Substitutions in a minibinder against an Aquitalea universal stress protein

The binder covered a largely hydrophobic strand near the C-terminus of a universal stress protein from Aquitalea, along with the preceding helix and nearby loops. In the starting model, the fourth strand of this 90-residue minibinder paired with the target strand through backbone hydrogen bonds, while its first helix lay against the neighboring loop and helix.

Target sequence: MYQHIVIAVDGSKTAEKALDEAIRIAKIASSAISLVHVASLRDMAIEGVGALDTHQLHDLAFRQARDLLDKAQKRAINEGVSRVDCHIAESWEGGKDMADALIRFADSRHAELIVIGTHGRTGLAHLLLGSFAENVMRKTHCPLLVVRGSED

Starting binder sequence: HSIEEIIERYRNDLEGLGYDVIFVAALGDILVMIARRREDPDIYSVLIMLLDDDGDLDTLLVLPVTPDEADEYIDIFKKIFGDNVIIERR

A model of the two together, with the target as the first chain:
């Protein structure tokens, strides 16, 4: 049925709630999960120290993505998902390019469901959707579940 | 504040993304919309929204559908929502 679920992980609260829902669905449907982190190298350069060169930025982004993905994978496996892999999708330009990176991966894996949080790490809570979620909604070819979740 | 304000806000967001909203229904914590891409009339989206106690979005399911499938969803939603259909344009 839902044989393969793609879930975006970025460490935000809504992405963690989205992972909760993806795990619940995967356990019911016996689905495989691909955990994807979209790394925006341009956005990291803007937020970070201007002294970092391209190799240093790539190494930092890779380590941060690996840490996030390792934690999420352990959690999904511990909660009973039998097939969990990880993917780092690189986006140099940021913005709309991040959604393209996720969609290209989901399409390449023939994903039957994409799961994301309503907002990323810097999203404004009063908006309907953060810019990443809005861009994915516009571009997805398969069902998309967007999760905010309650605090409780 | 009111469901009408929430609907107007979400319709405006979709319109800004290049969608025409052709169907809206609301009952309790559930708000559904069907929207058509202006640039590509073969692309419709069914949006099923679960709202929290404050009227903010909790969970959104987006189903990309064909025009024929969108018509089928309209018929289904009219049965489910009854008099709570707010907008219907085809």
């Amino acid at each position: 049925m839902y044989q393969h679920i793609v879930i975006a992980v970025d460490g935000s609260k809504t992405a963690e709630k989205a992972l909760d829902e993806a795990i619940r669905i995967a356990k019911i449907a016996s689905s495989a999960i691909s955990l994807v982190h979209v790394a925006s190298l341009r956005d990291m350069a803007i937020e970070g120290v201007g002294a970092l060169d391209t190799h240093q930025l790539h190494d930092l982004a890779f380590r941060q993505a690996r840490d996030l993905l390792d934690k999420a994978q352990k959690r999904a496996i511990n909660e009973g998902v039998s097939r969990v892999d990880c993917h780092i999708a690189e986006s140099w330009e940021g913005g709309k390019d991040m959604a393209d990176a996720l969609i290209r991966f989901a399409d390449s894996r023939h994903a039957e469901l994409i799961v994301i949080g309503t907002h990323g790490r810097t999203g404004l809570a009063h908006l309907l959707l953060g810019s990443f979620a809005e861009n994915v909604m516009r571009k997805t070819h398969c069902p998309l579940l967007v999760v905010r979740g309650s605090e409780d | 504040h009111s469901i009408e304000e929430i609907i107007e806000r979400y319709r405006n967001d979709l319109e800004g993304l290049g969608y025409d909203v052709i169907f809206v229904a609301a009952l309790g914590d559930i708000l559904v919309m069907i929207a058509r891409r202006r640039e590509d009339p073969d692309i419709y989206s069914v949006l099923i929204m679960l709202l929290d106690d404050d009227g903010d979005l909790d969970t959104l399911l987006v189903l990309p559908v064909t025009p024929d499938e969108a018509d089928e969803y309209i018929d289904i939603f009219k049965k489910i929502f009854g008099d709570n259909v707010i907008i219907e344009r085809r």

All structures and effects on binding described here were computed by a structure prediction model, so they are plausible guesses rather than measurements. Each design was made from the running best, initially the starting binder, and compared with it.

Design 1. Leu63Met left predicted binding essentially unchanged and was not kept. Leucine, on the binder's fourth strand, had rested against target Pro143, whereas methionine only grazed it. Close packing there seemed to matter little.

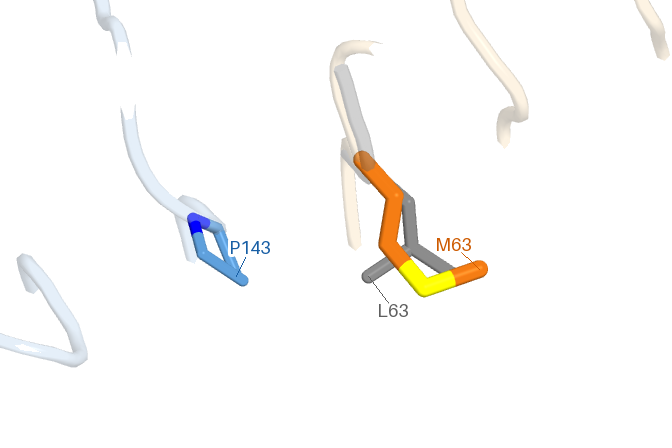
Leu63Met beside target Pro143, with the old side chain in gray, the new one in orange and the target in blue. Each close-up shows one of several predicted models, with close polar atoms joined by dashes; the description keeps to bonds found in a majority of the models.

Design 2. Arg9Gln+Leu60Ser was strongly disfavored by the calculation. On the fourth strand, serine kept the backbone hydrogen bond to target Val146 but lost leucine's packing against target Leu129 and Val146. In the first helix, glutamine brushed target His126, where arginine had made no lasting contact. Lost hydrophobic packing was the likelier cause, although the substitutions were not separated.

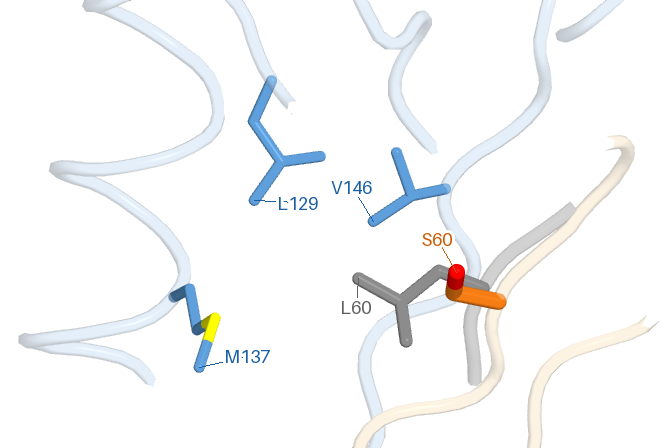
Leu60Ser with target Leu129, Met137 and Val146.

Design 3. With Leu17Asp+Val62Trp, the modelled interface deteriorated sharply, and the binder could not be placed reliably. Binder Leu17 had lain against target Glu134, and binder Val62 against target Met137 and Leu144. Either charge repulsion from aspartate or crowding by tryptophan could have been responsible.

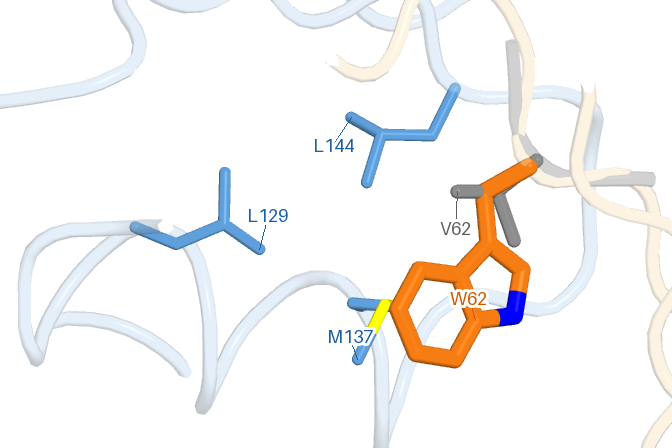
Val62Trp overlaid on the earlier pose, with target Leu129, Met137 and Leu144.

Design 4. Tyr19Ile+Leu61Met was predicted to diminish binding greatly. On the first strand, isoleucine packed against target Arg138, which tyrosine had only skimmed. On the fourth, methionine preserved leucine's contact with target Leu145. Contacts were even gained elsewhere, so they did not explain the decline.

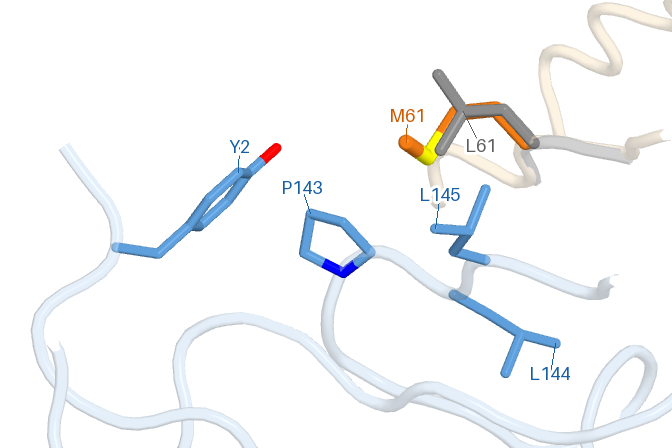
Leu61Met with target Tyr2, Pro143, Leu144 and Leu145.

Design 5. Leu57Val made little difference to predicted binding and was set aside. This binder loop position kept its backbone hydrogen bond to target Arg148, but the shorter side chain no longer reached target Leu128. That packing appeared dispensable, though a new salt bridge between binder Asp56 and target Arg121 may have compensated.

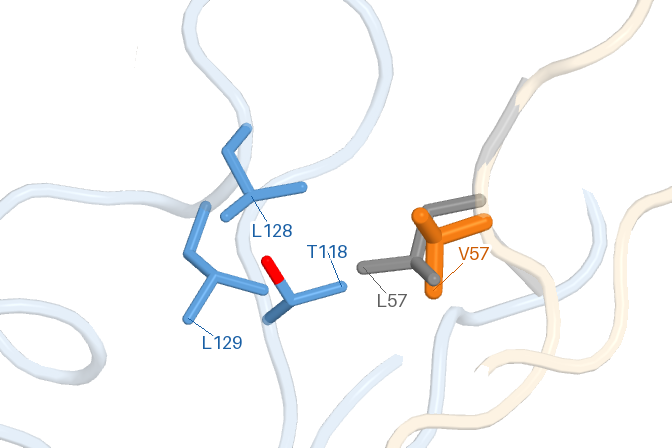
Leu57Val with target Thr118, Leu128 and Leu129.

Design 6. For Arg37Lys+Leu61Ile, predicted binding was greatly reduced, and no dependable complex emerged. Arg37, on the binder's second strand, had hydrogen-bonded to the backbone of target Arg138, while binder Leu61 had contacted target Leu145. Both substitutions conserved charge or hydrophobicity, suggesting that shape mattered at one or both sites.

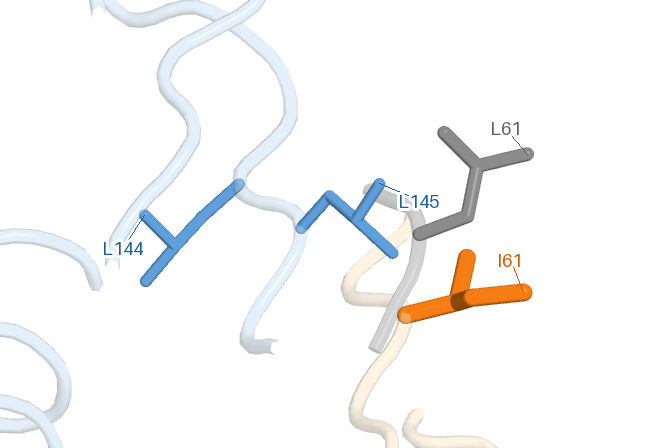
Leu61Ile with target Leu144 and Leu145.

Design 7. The calculation heavily disfavored Leu57Glu+Pro64Met, leaving the binder's position uncertain. Glutamate put a charge where leucine had met target Leu128. Methionine replaced a rigid proline that had fitted against target His141 and Cys142. Either could have unsettled an end of the paired strands.

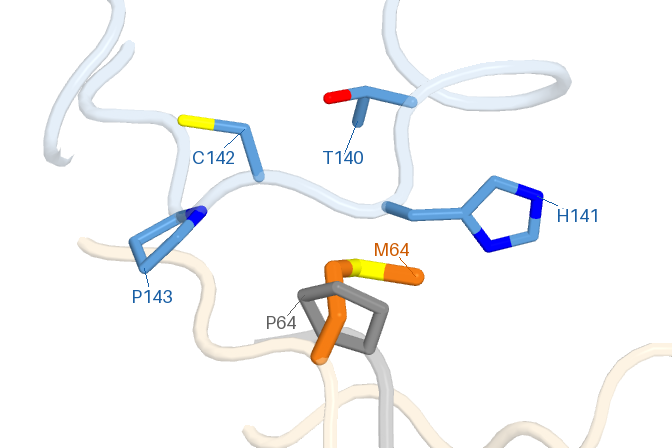
Pro64Met with target Thr140, His141, Cys142 and Pro143.

Design 8. Tyr19Glu+Asp52Glu made the modelled interface deteriorate severely, with no trustworthy arrangement of the chains. Binder Tyr19 had lightly touched target Met137 and Arg138, and Asp52, in a binder loop, had formed a salt bridge with target Arg148. This pair alone could not distinguish replacing the aromatic ring from lengthening the acidic side chain.

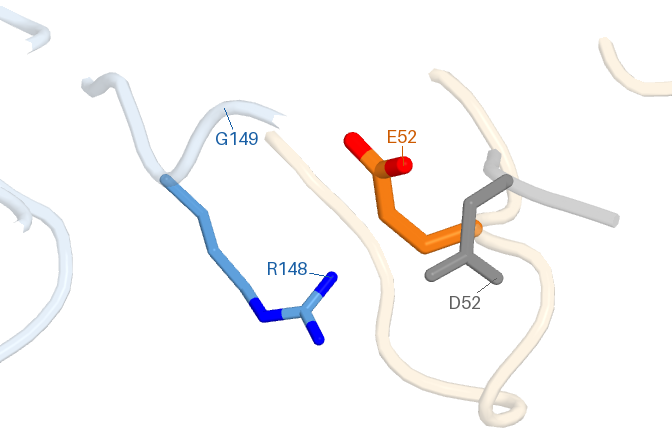
Asp52Glu overlaid on the earlier pose, with target Arg148 and Gly149.

Design 9. Leu57Arg reduced predicted binding by a large margin. Arginine retained the packing against target Leu128 and added a hydrogen bond to its backbone, but binder Asp58 lost its backbone pairing with target Gly149. A positive charge near target Arg148 may have disturbed this end of the strand.

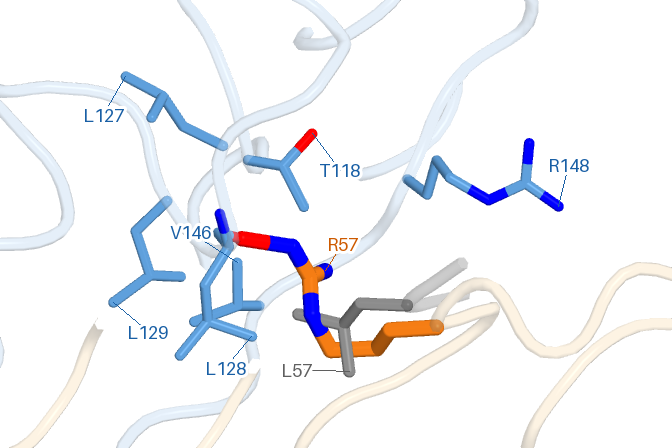
Leu57Arg with target Thr118, Leu128, Val146 and Arg148.

Design 10. Ser45Asn was predicted to boost binding and became the running best. Serine, on the third strand, had no persistent partner on the target, whereas asparagine hydrogen-bonded to the backbone of target Met137. Binder Arg37 also gained a bond to the backbone of target Thr140, although binder Asp13 loosened from target Leu128. The longer amide probably reached a backbone group that serine could not.

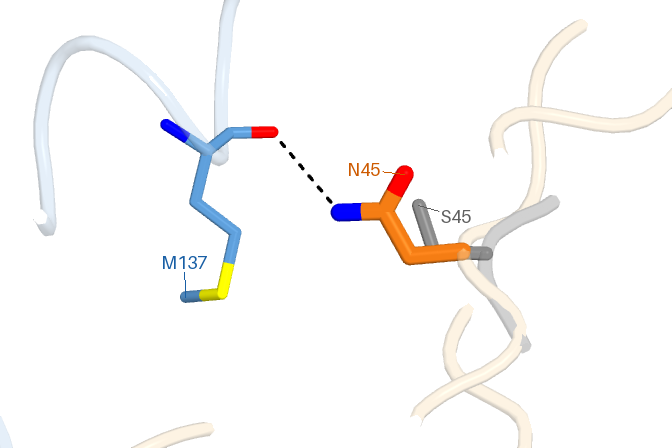
Ser45Asn with target Met137.

Design 11. With Asp58Leu, predicted binding was about the same, and aspartate stayed. Leucine lost the packing against target Gly149 and the hydrogen bond to target Ser150, yet preserved backbone pairing with target Arg148 and Gly149. This fourth-strand position seemed to work mainly through its backbone.

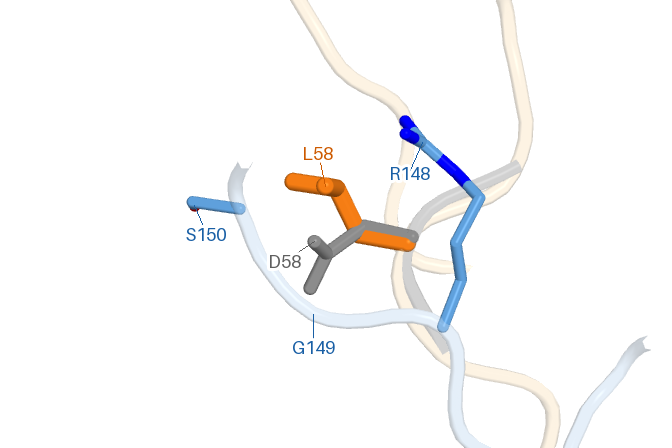
Asp58Leu with target Arg148, Gly149 and Ser150.

Design 12. Leu61Arg was strongly disfavored by the calculation, which found no convincing bound arrangement. Leucine had sat against target Leu145 across the paired strands. A long, charged side chain was presumably a poor match for that hydrophobic neighbor.

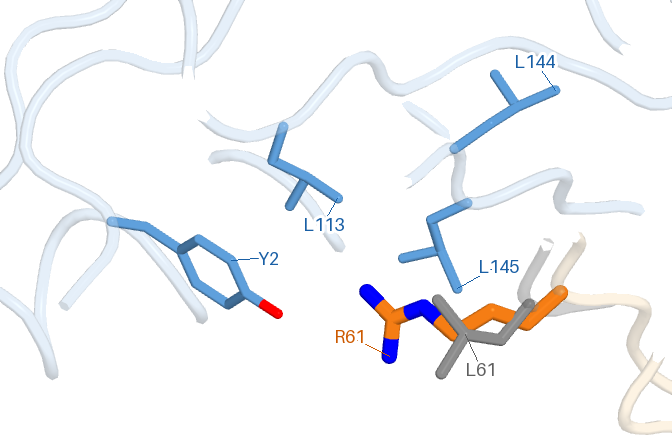
Leu61Arg overlaid on the earlier pose, with target Tyr2, Leu113, Leu144 and Leu145.

Design 13. Leu57Phe+Leu60Gly reduced predicted binding. Phenylalanine kept the contact with target Leu128 and extended to target Thr118 and Val146. Glycine maintained backbone pairing but gave up the packing against target Leu129 and Val146. The added aromatic contacts apparently did not make up for the missing leucine or a more flexible strand.

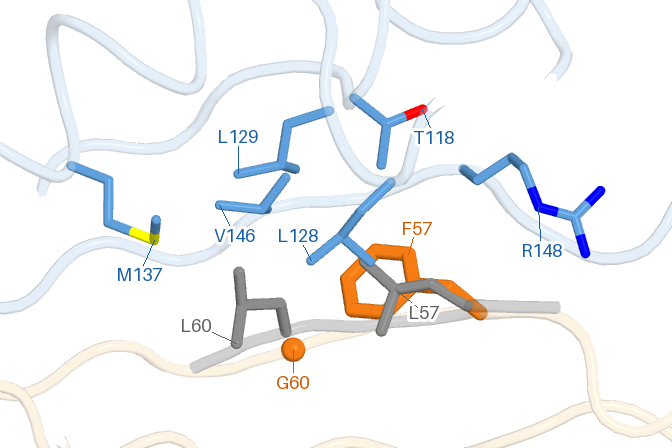
Leu57Phe+Leu60Gly with target Thr118, Leu128, Leu129 and Val146.

Design 14. The modelled interface deteriorated markedly with Leu57Asp. Aspartate left target Leu128 and Arg148 for a salt bridge with target Lys17 and a hydrogen bond to the backbone of target Ser150. Binder Asp52 lost its salt bridge, and binder Asp58 parted from target Gly149. As with arginine, a charge here seemed to win new partners at the expense of strand pairing.

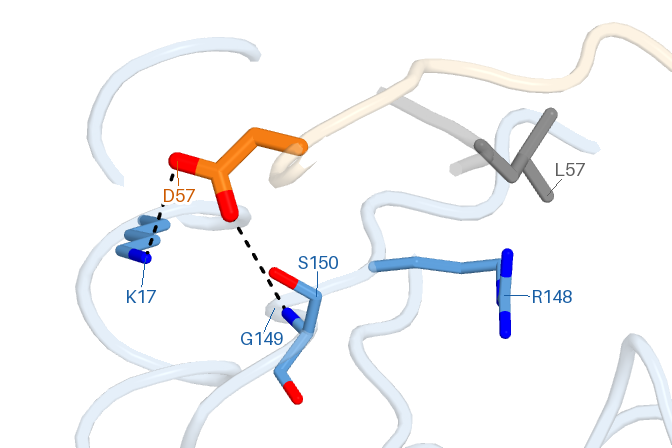
Leu57Asp, with the old binder overlaid on the new pose, beside target Lys17, Arg148, Gly149 and Ser150.

Design 15. Leu60Thr was predicted to diminish binding. Threonine held the backbone bond to target Val146 but lost the packing against target Leu129 and Val146, and binder Asp58 lost its contacts with target Gly149 and Ser150. Since threonine generally suits strands, the result pointed to a need for leucine's hydrophobic bulk.

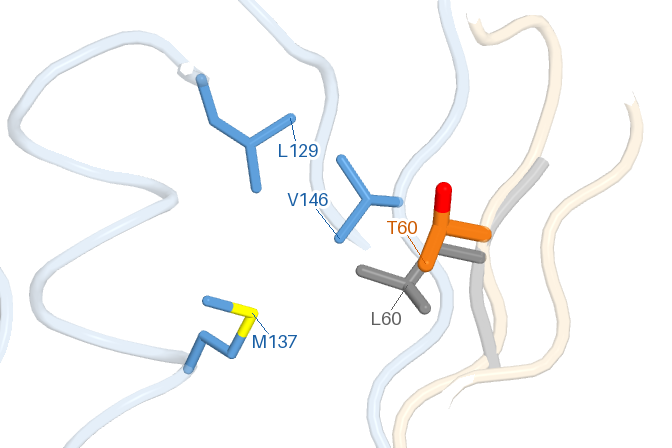
Leu60Thr with target Leu129, Met137 and Val146.

Design 16. Leu60Asp sharply reduced predicted binding, and the binder had no reliable placement. Aspartate would have put a carboxylate against target Leu129 and Val146, where leucine had packed. The cost of burying a charge probably added to that of losing the packing.

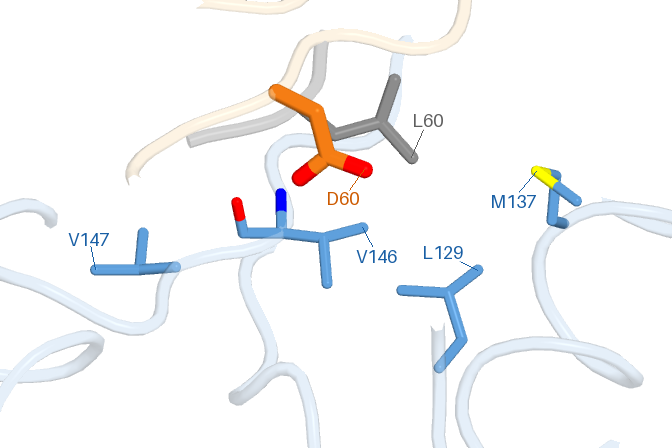
Leu60Asp overlaid on the earlier pose, with target Leu129, Met137, Val146 and Val147.

Design 17. With Asp13Tyr+Arg37Gln, the modelled interface improved, and both substitutions joined the running best. In the first helix, aspartate had only grazed target Leu128, while tyrosine packed against target Leu128 and Glu134 and hydrogen-bonded to the latter. Glutamine kept arginine's bond to the target backbone at Arg138 but not those at Met137 and Thr140. Binder Asn45 lost its bond to target Met137, and binder Leu57 its packing against target Leu128. Tyrosine's ring and hydroxyl plausibly suited this mixed hydrophobic and acidic patch, but neither substitution was tested alone.

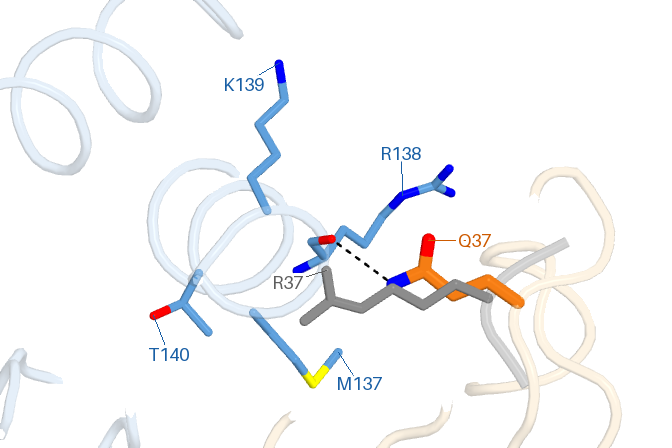
Arg37Gln with target Met137, Arg138, Lys139 and Thr140.

Design 18. Asp52Glu was roughly neutral in the calculation and was not adopted. Glutamate preserved the salt bridge with target Arg148, and binder Tyr13 gained a hydrogen bond to the backbone of target Leu129. This tolerance suggested that Tyr19Glu had been the damaging substitution in design 8, although the binder had changed in between.

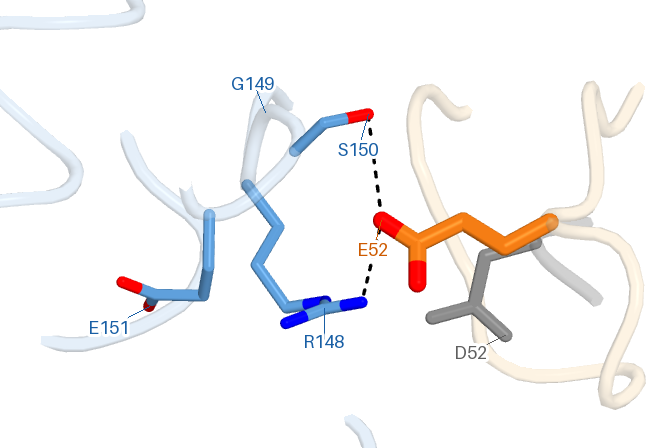
Asp52Glu with target Arg148, Gly149, Ser150 and Glu151.

The best overall was design 17, which carried Asp13Tyr+Arg37Gln+Ser45Asn. Its interface was modelled with confidence, and its predicted binding was improved over the start.

Final binder sequence: HSIEEIIERYRNYLEGLGYDVIFVAALGDILVMIARQREDPDIYNVLIMLLDDDGDLDTLLVLPVTPDEADEYIDIFKKIFGDNVIIERR

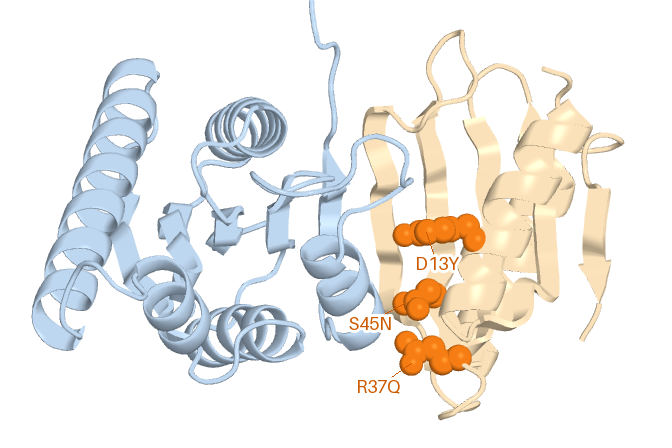
The final complex, with the target in pale blue, the binder in pale orange and the side chains that differ from the start as orange spheres.

The predictions favored a binder whose strand paired with the target backbone at Leu144, Val146, Arg148 and Gly149 and carried fitting hydrophobic side chains. The clearest cases were binder Leu60 against target Val146 and binder Leu61 against target Leu145. Binder Val62, Pro64, Leu17 and Tyr19 also seemed worth keeping, though each was changed only in a pair. Binder position 57 accepted leucine or valine, position 52 took either acidic residue opposite target Arg148, and positions 58 and 63 tolerated the one replacement tried at each.

Predicted gains came from beside the paired strands, around the target helix, with asparagine at binder position 45 and then tyrosine at 13 together with glutamine at 37. The calculation argued against charge at binder positions 57, 60 and 61, small or polar residues at 60, and new polar contacts that came at the cost of backbone pairing.